# Tuning a helical minibinder against a Treponema protein

The target is a DNA starvation/stationary phase protection protein from an unclassified Treponema, possibly a single domain of it: MNNIIKRLSVHTADFAVLYIKLHNYHWHVEGLDFKPVHEMIESYYDNMSDFYDAVAERILQLNEKAPSSMKEYLAITGIEEETDKSFKTADALKKILGDFEYIAKEIKVTQIEAADSNDVATDGILSGIIEYLDKEIWMLKSALK

The starting binder is a 63-residue minibinder: NEEDEEKQEDLKDEAQSFLVVLLWYKMKLAKDPNNKSYRESVKEYREEYKEQLKIYEDFVKSQ

Co-folded model of the target and the binder:
Amino acid sequence: MNNIIKRLSVHTADFAVLYIKLHNYHWHVEGLDFKPVHEMIESYYDNMSDFYDAVAERILQLNEKAPSSMKEYLAITGIEEETDKSFKTADALKKILGDFEYIAKEIKVTQIEAADSNDVATDGILSGIIEYLDKEIWMLKSALK
Amino acid sequence: NEEDEEKQEDLKDEAQSFLVVLLWYKMKLAKDPNNKSYRESVKEYREEYKEQLKIYEDFVKSQ
């Protein structure tokens, strides 16, 4: 229970910070394919917003409090904030791939712990997130080799 | 030389970025096969990818 709450809290922070980070890429990518990459990144941060809410609300369903301030998120996230404000589209996509791989790896650990504890609802939520991330990672890796 | 290596990498990155876009729309179309907008995007970005790939390949051959 307590370890799952700690891990879900980190996932909440990771999604929140990545949501902001993806907006930086959404605004500041440059290239001939700006428009479609701009739209793809919008889809990415829309999904991060949904995952953020789902994970935070699961913590509440487990009768715990979710981290809910930027200070708390930055203290526990494994996502490195982006300090640049200009990116070629390919470079932004490579950075996004790295963050998706980090989050997917961490969520898979939590999903296994939830399954081992018979926490069916946490397992289900995380399995859905893993399915999304694995598909996007596969696509990005296939093109960006 | 260093300038040619950088240009080659930039051209490769450009083609790869268009390939990401193409694959993304193909996945959306597979889930929604009658979506006219996704079909048009797949067609458009297939042509863009082919063009960028040719530019990259031509540069490599000129080296």
């Amino acid at each position: 229970m307590n370890n799952i709450i700690k891990r879900l809290s980190v996932h909440t922070a990771d999604f929140a910070v990545l949501y902001i980070k993806l907006h930086n890429y959404h605004w500041h990518v440059e290239g001939l394919d700006f428009k479609p990459v701009h739209e793809m990144i919008e889809s990415y941060y829309d999904n991060m917003s949904d995952f953020y809410d789902a994970v935070a609300e699961r913590i509440l369903q487990l009768n715990e409090k979710a981290p809910s301030s930027m200070k708390e998120y930055l203290a526990i996230t494994g996502i490195e904030e982006e300090t640049d404000k200009s990116f070629k589209t390919a470079d932004a996509l490579k950075k996004i791939l790295g963050d998706f791989e980090y989050i997917a790896k961490e969520i898979k650990v939590t999903q296994i712990e939830a399954a081992d504890s018979n926490d069916v609802a946490t397992d289900g939520i995380l399995s859905g997130i893993i399915e999304y991330l694995d598909k996007e990672i596969w696509m990005l890796k296939s093109a960006l080799k | 030389n260093e300038e040619d290596e950088e240009k080659q990498e930039d051209l490769k990155d450009e083609a790869q970025s268009f390939l990401v876009v193409l694959l993304w729309y193909k996945m959306k179309l597979a889930k929604d096969p009658n979506n006219k907008s996704y079909r048009e995007s797949v067609k458009e970005y297939r042509e863009e990818y082919k063009e960028q790939l040719k530019i990259y390949e031509d540069f490599v051959k000129s080296q």

The site on the target is mostly helical. It includes a stretch from loop residues Leu32 and Asp33 to Tyr44, a patch from Lys88 to Lys94, and the chain's end from Lys135 to Lys145. All structures and binding effects here are computed, not measured. Each mutant alters the binder and is compared with the baseline, the best design so far.

## The middle of the first helix

Is the phenylalanine 18 to tryptophan mutant a stronger or weaker binder than the baseline?

Prediction: stronger. Both rings rest against target Leu32 and Asp33, and the larger indole may cover that loop more fully. Binder Trp24 also gains a hydrogen bond to target Glu136. Trp18 is carried forward.

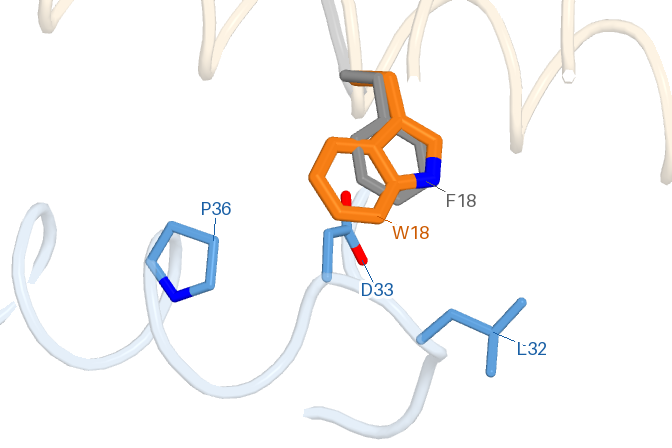
Phenylalanine 18 (old side chain, gray) to tryptophan (new, orange), with target Leu32, Asp33 and Pro36 in blue. These views use one predicted model apiece and draw its polar contacts as dashes; some don't hold up in repeat predictions, and the text doesn't count them.

Would you classify serine 17 to asparagine as affinity-enhancing, affinity-reducing or neutral?

Prediction: strongly affinity-reducing. Serine hydrogen-bonds to target Asp33 and Thr89 and sits against Ala90, whereas the mutant cannot be docked with confidence. The longer polar amide may fit this spot poorly. Serine stays.

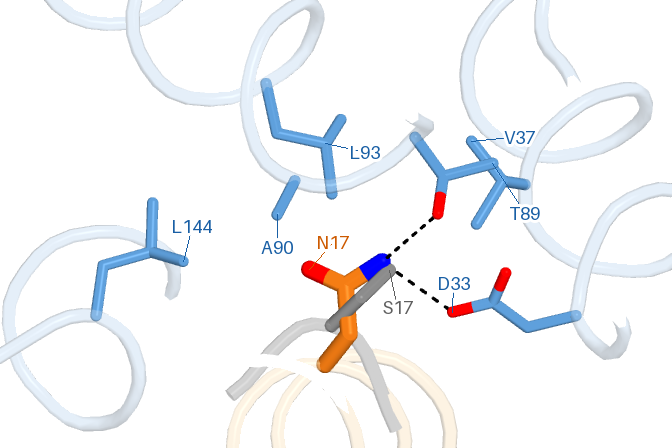
Serine 17 to asparagine, near target Asp33, Thr89 and Ala90.

What does valine 20 to leucine do to affinity?

Prediction: it lowers it. Valine nestles among target Met40, Leu93, Met139, Leu140, Ala143 and Leu144. Leucine keeps these neighbors except Leu144, and binder Leu23 loses touch with target Met139. The greasy pocket seems short of room, and the replacement is dropped.

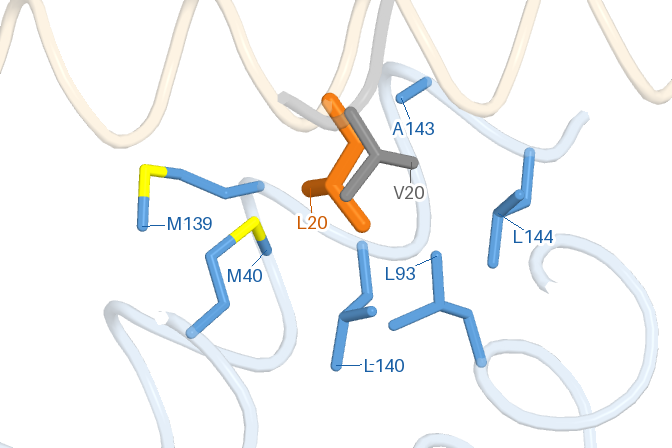
Valine 20 to leucine, among target Met40, Leu93, Leu140 and Leu144.

Imagine changing only aspartate 13 to glutamate and serine 17 to valine. How would affinity compare?

Prediction: higher than the baseline. Glu13 keeps the salt bridge to target Lys94, and its longer side chain also reaches Lys88. Val17 trades serine's hydrogen bonds for packing against target Asp33, Thr89, Ala90 and Leu93. Binder Trp18 now meets target Pro36, while binder Val20 loses target Leu93. Either replacement could drive the gain, and both are kept.

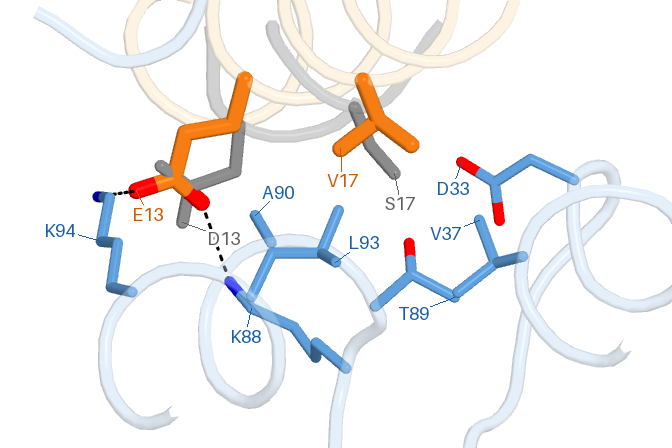
Serine 17 to valine and aspartate 13 to glutamate, with target Lys88, Thr89, Leu93 and Lys94.

What is the binding outcome of glutamine 16 to valine with valine 17 to tyrosine?

Prediction: a large reduction, with no reliable binding pose. Valine cannot reproduce Gln16's side-chain hydrogen bonding, and the baseline has a bond from that residue to the backbone of target Lys145. Tyrosine may also be too bulky for Val17's niche. The two effects cannot be separated, and neither replacement is kept.

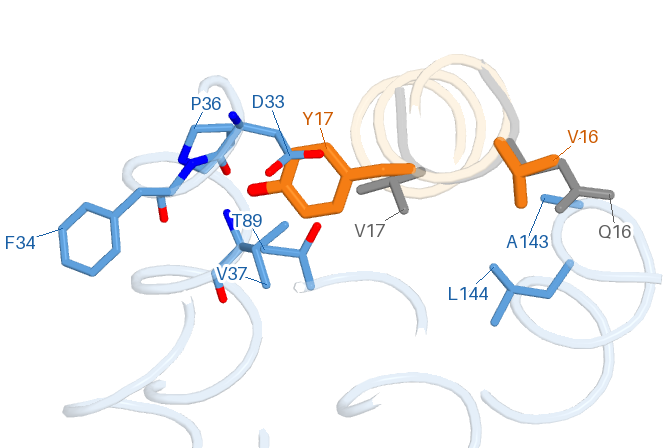
Valine 17 to tyrosine and glutamine 16 to valine, overlaid on the baseline pose near target Asp33, Thr89 and Leu144.

## Along both helices

Do aspartate 10 to leucine, glutamate 14 to methionine and tyrosine 45 to asparagine together compromise binding?

Prediction: yes, severely, and the binder's placement becomes uncertain. Methionine removes a negative charge near target Asp33, which might help. But leucine cannot form Asp10's salt bridge to target Lys88, and asparagine lacks the ring that Tyr45, on the second helix, lays against target Pro36. The baseline stands.

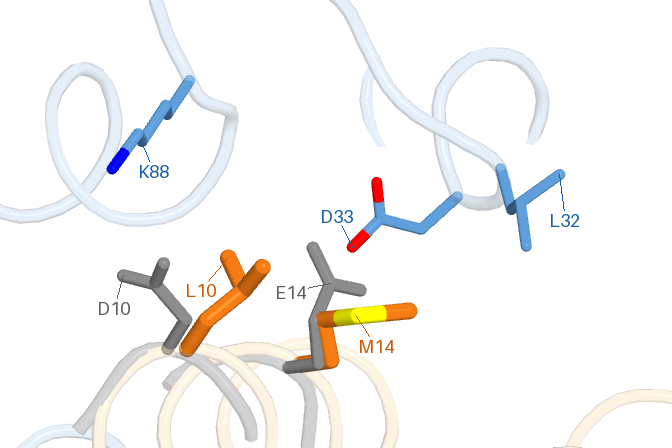
Glutamate 14 to methionine and aspartate 10 to leucine, with target Leu32, Asp33 and Lys88.

Is a mutant with valine 21 to alanine, leucine 23 to phenylalanine and lysine 28 to leucine stronger or weaker?

Prediction: much weaker. Positions 21 and 23 still touch target Pro36 and Met139 respectively, and position 28 loses only a glancing contact with target Ser43. These contacts do not explain so large a drop. All three replacements are discarded.

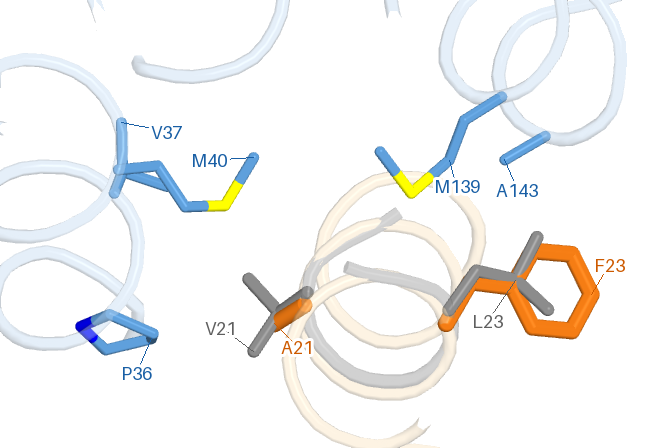
Valine 21 to alanine and leucine 23 to phenylalanine, with target Pro36, Met40 and Met139.

How would you classify valine 20 to alanine: enhancing, reducing or neutral?

Prediction: affinity-enhancing. Valine presses on target Met40, Leu140, Ala143 and Leu144, while alanine only grazes Met40, Leu93 and Ala143. Binder Gln16 gains a hydrogen bond to the backbone of target Leu144. Taken with the leucine result, this suggests that a small side chain lets the helix settle more comfortably. Ala20 joins the baseline.

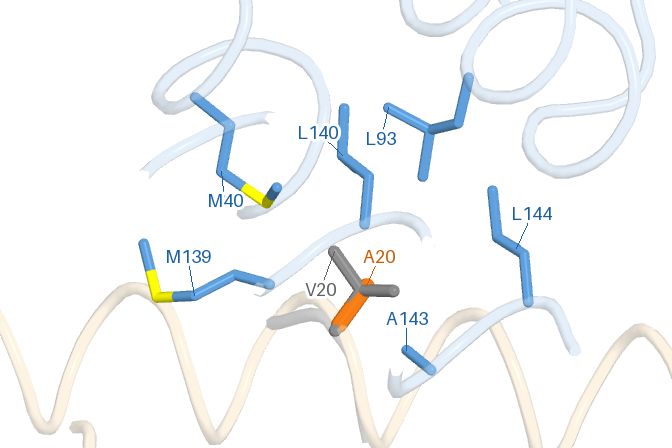
Valine 20 to alanine, among target Met40, Leu93, Ala143 and Leu144.

What does tryptophan 18 to tyrosine do to affinity?

Prediction: it lowers it. Tryptophan spans target Leu32, Asp33 and Pro36, but tyrosine contacts only Asp33. The smaller, more polar ring apparently covers the nonpolar surface less well, so Trp18 remains.

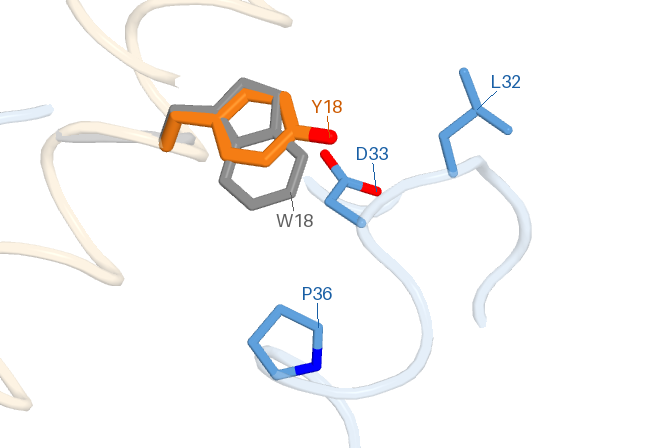
Tryptophan 18 to tyrosine, beside target Leu32, Asp33 and Pro36.

Suppose the only differences are glutamate 13 to aspartate, glutamate 14 to glutamine and tryptophan 18 to phenylalanine. How would affinity compare?

Prediction: roughly unchanged. Asp13 loses the bridge to target Lys88, and Phe18 loses target Pro36. Meanwhile, Gln14 replaces a like-charge approach to target Asp33 with a hydrogen bond, and binder Lys28 hydrogen-bonds to target Ser43. Gains and losses may cancel. The baseline is retained.

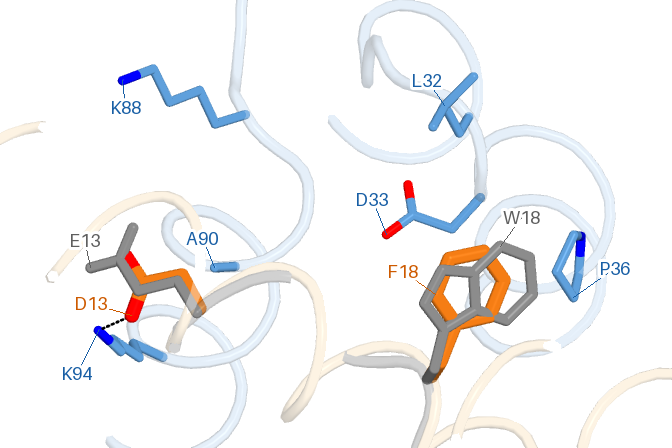
Glutamate 13 to aspartate and tryptophan 18 to phenylalanine, with target Leu32, Pro36, Lys88 and Lys94.

## The second helix and the interface edges

What is the binding outcome of serine 37 to arginine?

Prediction: no meaningful shift. Serine makes no lasting target contact, while arginine forms a salt bridge with target Glu39, and binder Lys28 again bonds to target Ser43. A charge pair at the edge may barely repay the cost of shedding water. This mutant is not adopted.

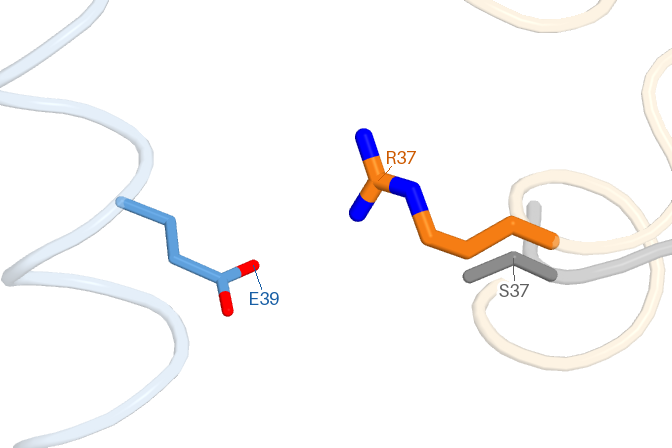
Serine 37 to arginine, with target Glu39.

Does glutamate 51 to lysine compromise binding?

Prediction: no, it matches the baseline. Neither side chain steadily contacts the target, which probably explains why reversing the charge matters so little. Glu51 stays.

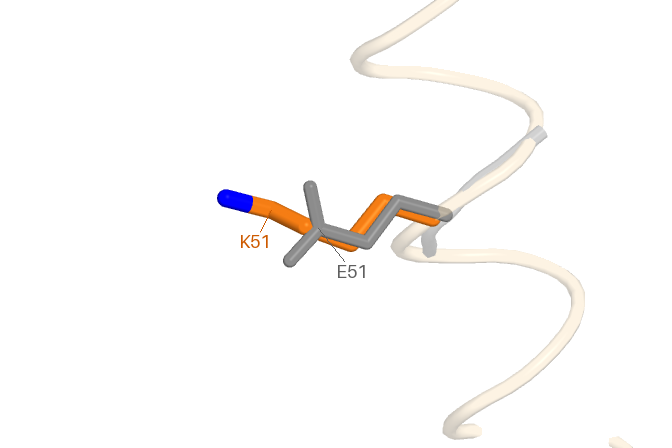
Glutamate 51 to lysine, with no target residue close enough to be drawn.

Is a mutant with lysine 12 to glutamate, lysine 28 to methionine and tyrosine 45 to leucine stronger or weaker?

Prediction: far weaker, with no dependable pose. The two lysines only brush target Lys145 and Ser43 respectively, whereas Tyr45 packs against target Pro36. Losing that ring is a plausible cause, though this mutant does not isolate it. None of the replacements is kept.

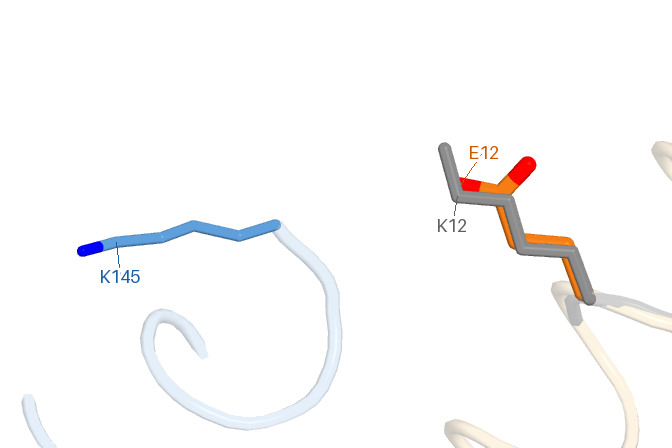
Lysine 12 to glutamate, overlaid on the baseline pose beside target Lys145.

Would you class tyrosine 45 to lysine, on its own, as enhancing, reducing or neutral?

Prediction: strongly affinity-reducing. This one replacement is enough to leave the binder without a confident placement. Aromatic rings stack well against proline, and a flexible, charged chain is probably a poor partner for target Pro36. The ring may also support the binder's own fold. Tyr45 stays.

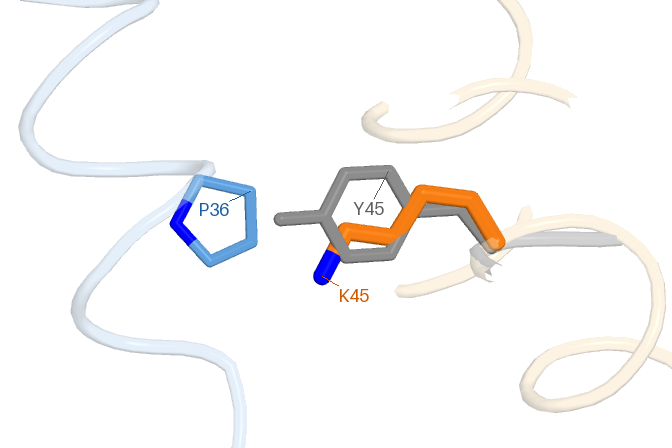
Tyrosine 45 to lysine, overlaid on the baseline pose beside target Pro36.

What do aspartate 10 to asparagine, alanine 20 to threonine and tyrosine 45 to lysine together do to affinity?

Prediction: they lower it sharply, and no reliable pose emerges. Asn10 lacks the charge that pairs with target Lys88, and Thr20 adds bulk and a hydroxyl beside target Met40, Leu93 and Ala143. Since Lys45 alone causes a large predicted loss, little can be concluded about the other two. The baseline holds.

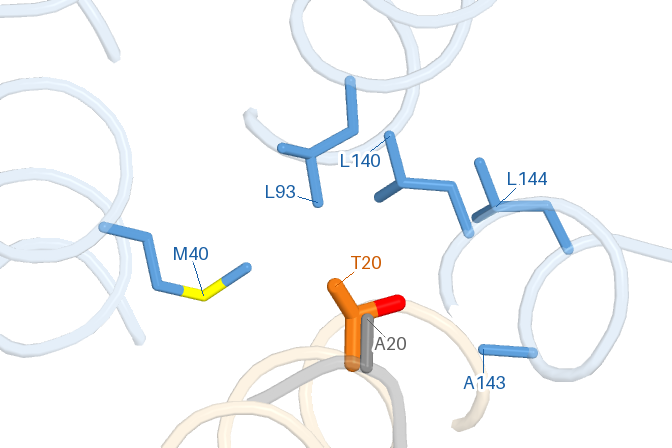
Alanine 20 to threonine, overlaid on the baseline pose among target Met40, Leu93 and Ala143.

Picture the baseline with just glutamate 14 to glutamine, serine 37 to arginine and glutamate 44 to lysine. How would affinity compare?

Prediction: higher. Gln14 removes the like charge near target Asp33 without forming a steady contact, Arg37 bridges to target Glu39, and position 44 has no steady contact before or after. Binder Trp24 and Tyr25 gain packing against target Glu39, while binder Trp18 loses target Pro36. Arg37 alone is predicted to be neutral, so the gain may come from a more positive surface overall facing these acidic residues. All three are carried forward.

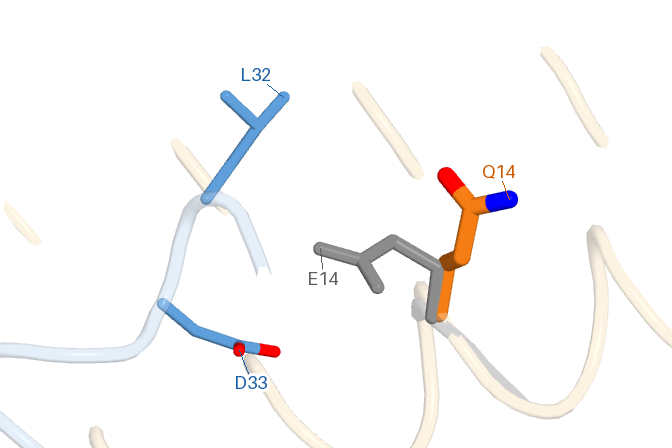
Glutamate 14 to glutamine, near target Leu32 and Asp33.

## Back on the first helix

What is the binding outcome of lysine 28 to proline?

Prediction: a large reduction. Lysine's light touch on target Ser43 disappears, but the losses spread further. Binder Gln16 loses its bond to the target Lys145 backbone, binder Trp24 its packing on target Glu39, and binder Tyr25 its packing on target Pro36. Proline lacks a backbone amide hydrogen and probably distorts the helix. Lys28 stays.

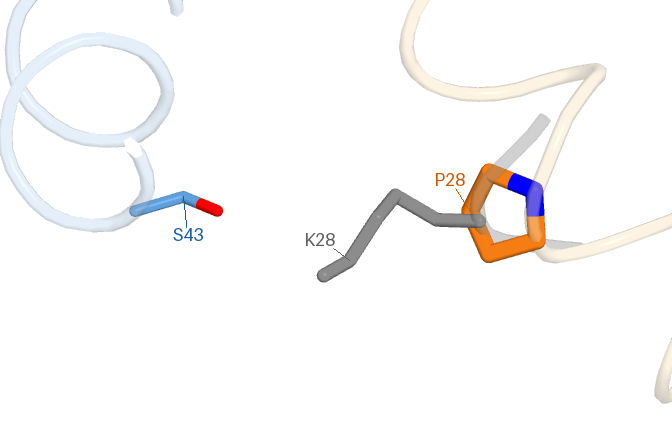
Lysine 28 to proline, near target Ser43.

Do aspartate 10 to asparagine, glutamate 13 to threonine and valine 17 to histidine compromise binding?

Prediction: yes, greatly, leaving no trustworthy pose. The first two remove the charges that pair with target Lys88 and Lys94. Histidine puts a larger, polar ring where valine fits against target Thr89, Ala90 and Leu93. Any of these could contribute, and none is kept.

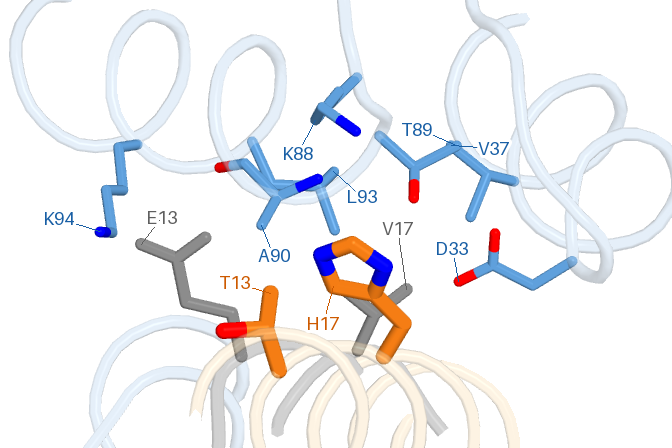
Valine 17 to histidine and glutamate 13 to threonine, with target Lys88, Thr89, Leu93 and Lys94.

## What the target wants

The best design carries Glu13, Gln14, Val17, Trp18, Ala20, Arg37 and Lys44. It has a confidently modelled interface and is predicted to bind far better than the starting binder.

Its sequence is: NEEDEEKQEDLKEQAQVWLAVLLWYKMKLAKDPNNKRYRESVKKYREEYKEQLKIYEDFVKSQ

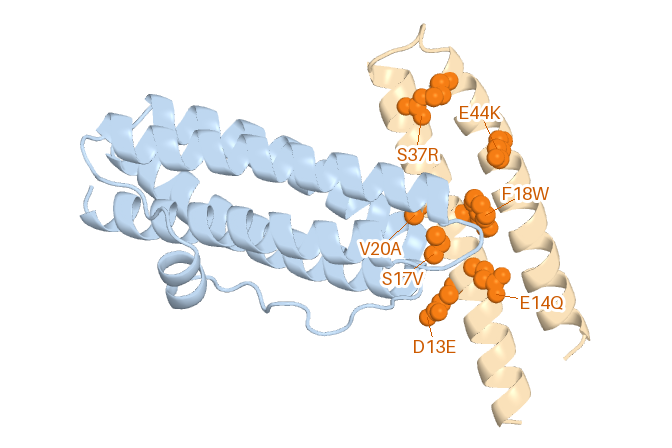
The final complex, with the target pale blue, the binder pale orange and side chains that differ from the start as orange spheres.

The predictions favor compact side chains at the center of the binder's first helix: valine at 17 against target Ala90 and Leu93, and alanine at 20. They favor large aromatics around them, with Trp18 on the target's Leu32 loop and Tyr45 on target Pro36. Binder Gln16 bonds to the backbone at the target's end, while binder Leu19, Val21, Trp24, Tyr25 and Met27 complete the packing, though none of these is tested alone.

The favored design also matches charges, with acids at binder positions 10 and 13 facing target Lys88 and Lys94, neutral Gln14 near target Asp33, and Arg37 by target Glu39. The evidence for these comes from combined replacements, and the Arg37 salt bridge alone brings no predicted gain.

The predictions argue against asparagine and probably bulky rings at binder position 17, leucine at 20, tyrosine at 18, proline at 28, and giving up the aromatic ring at 45.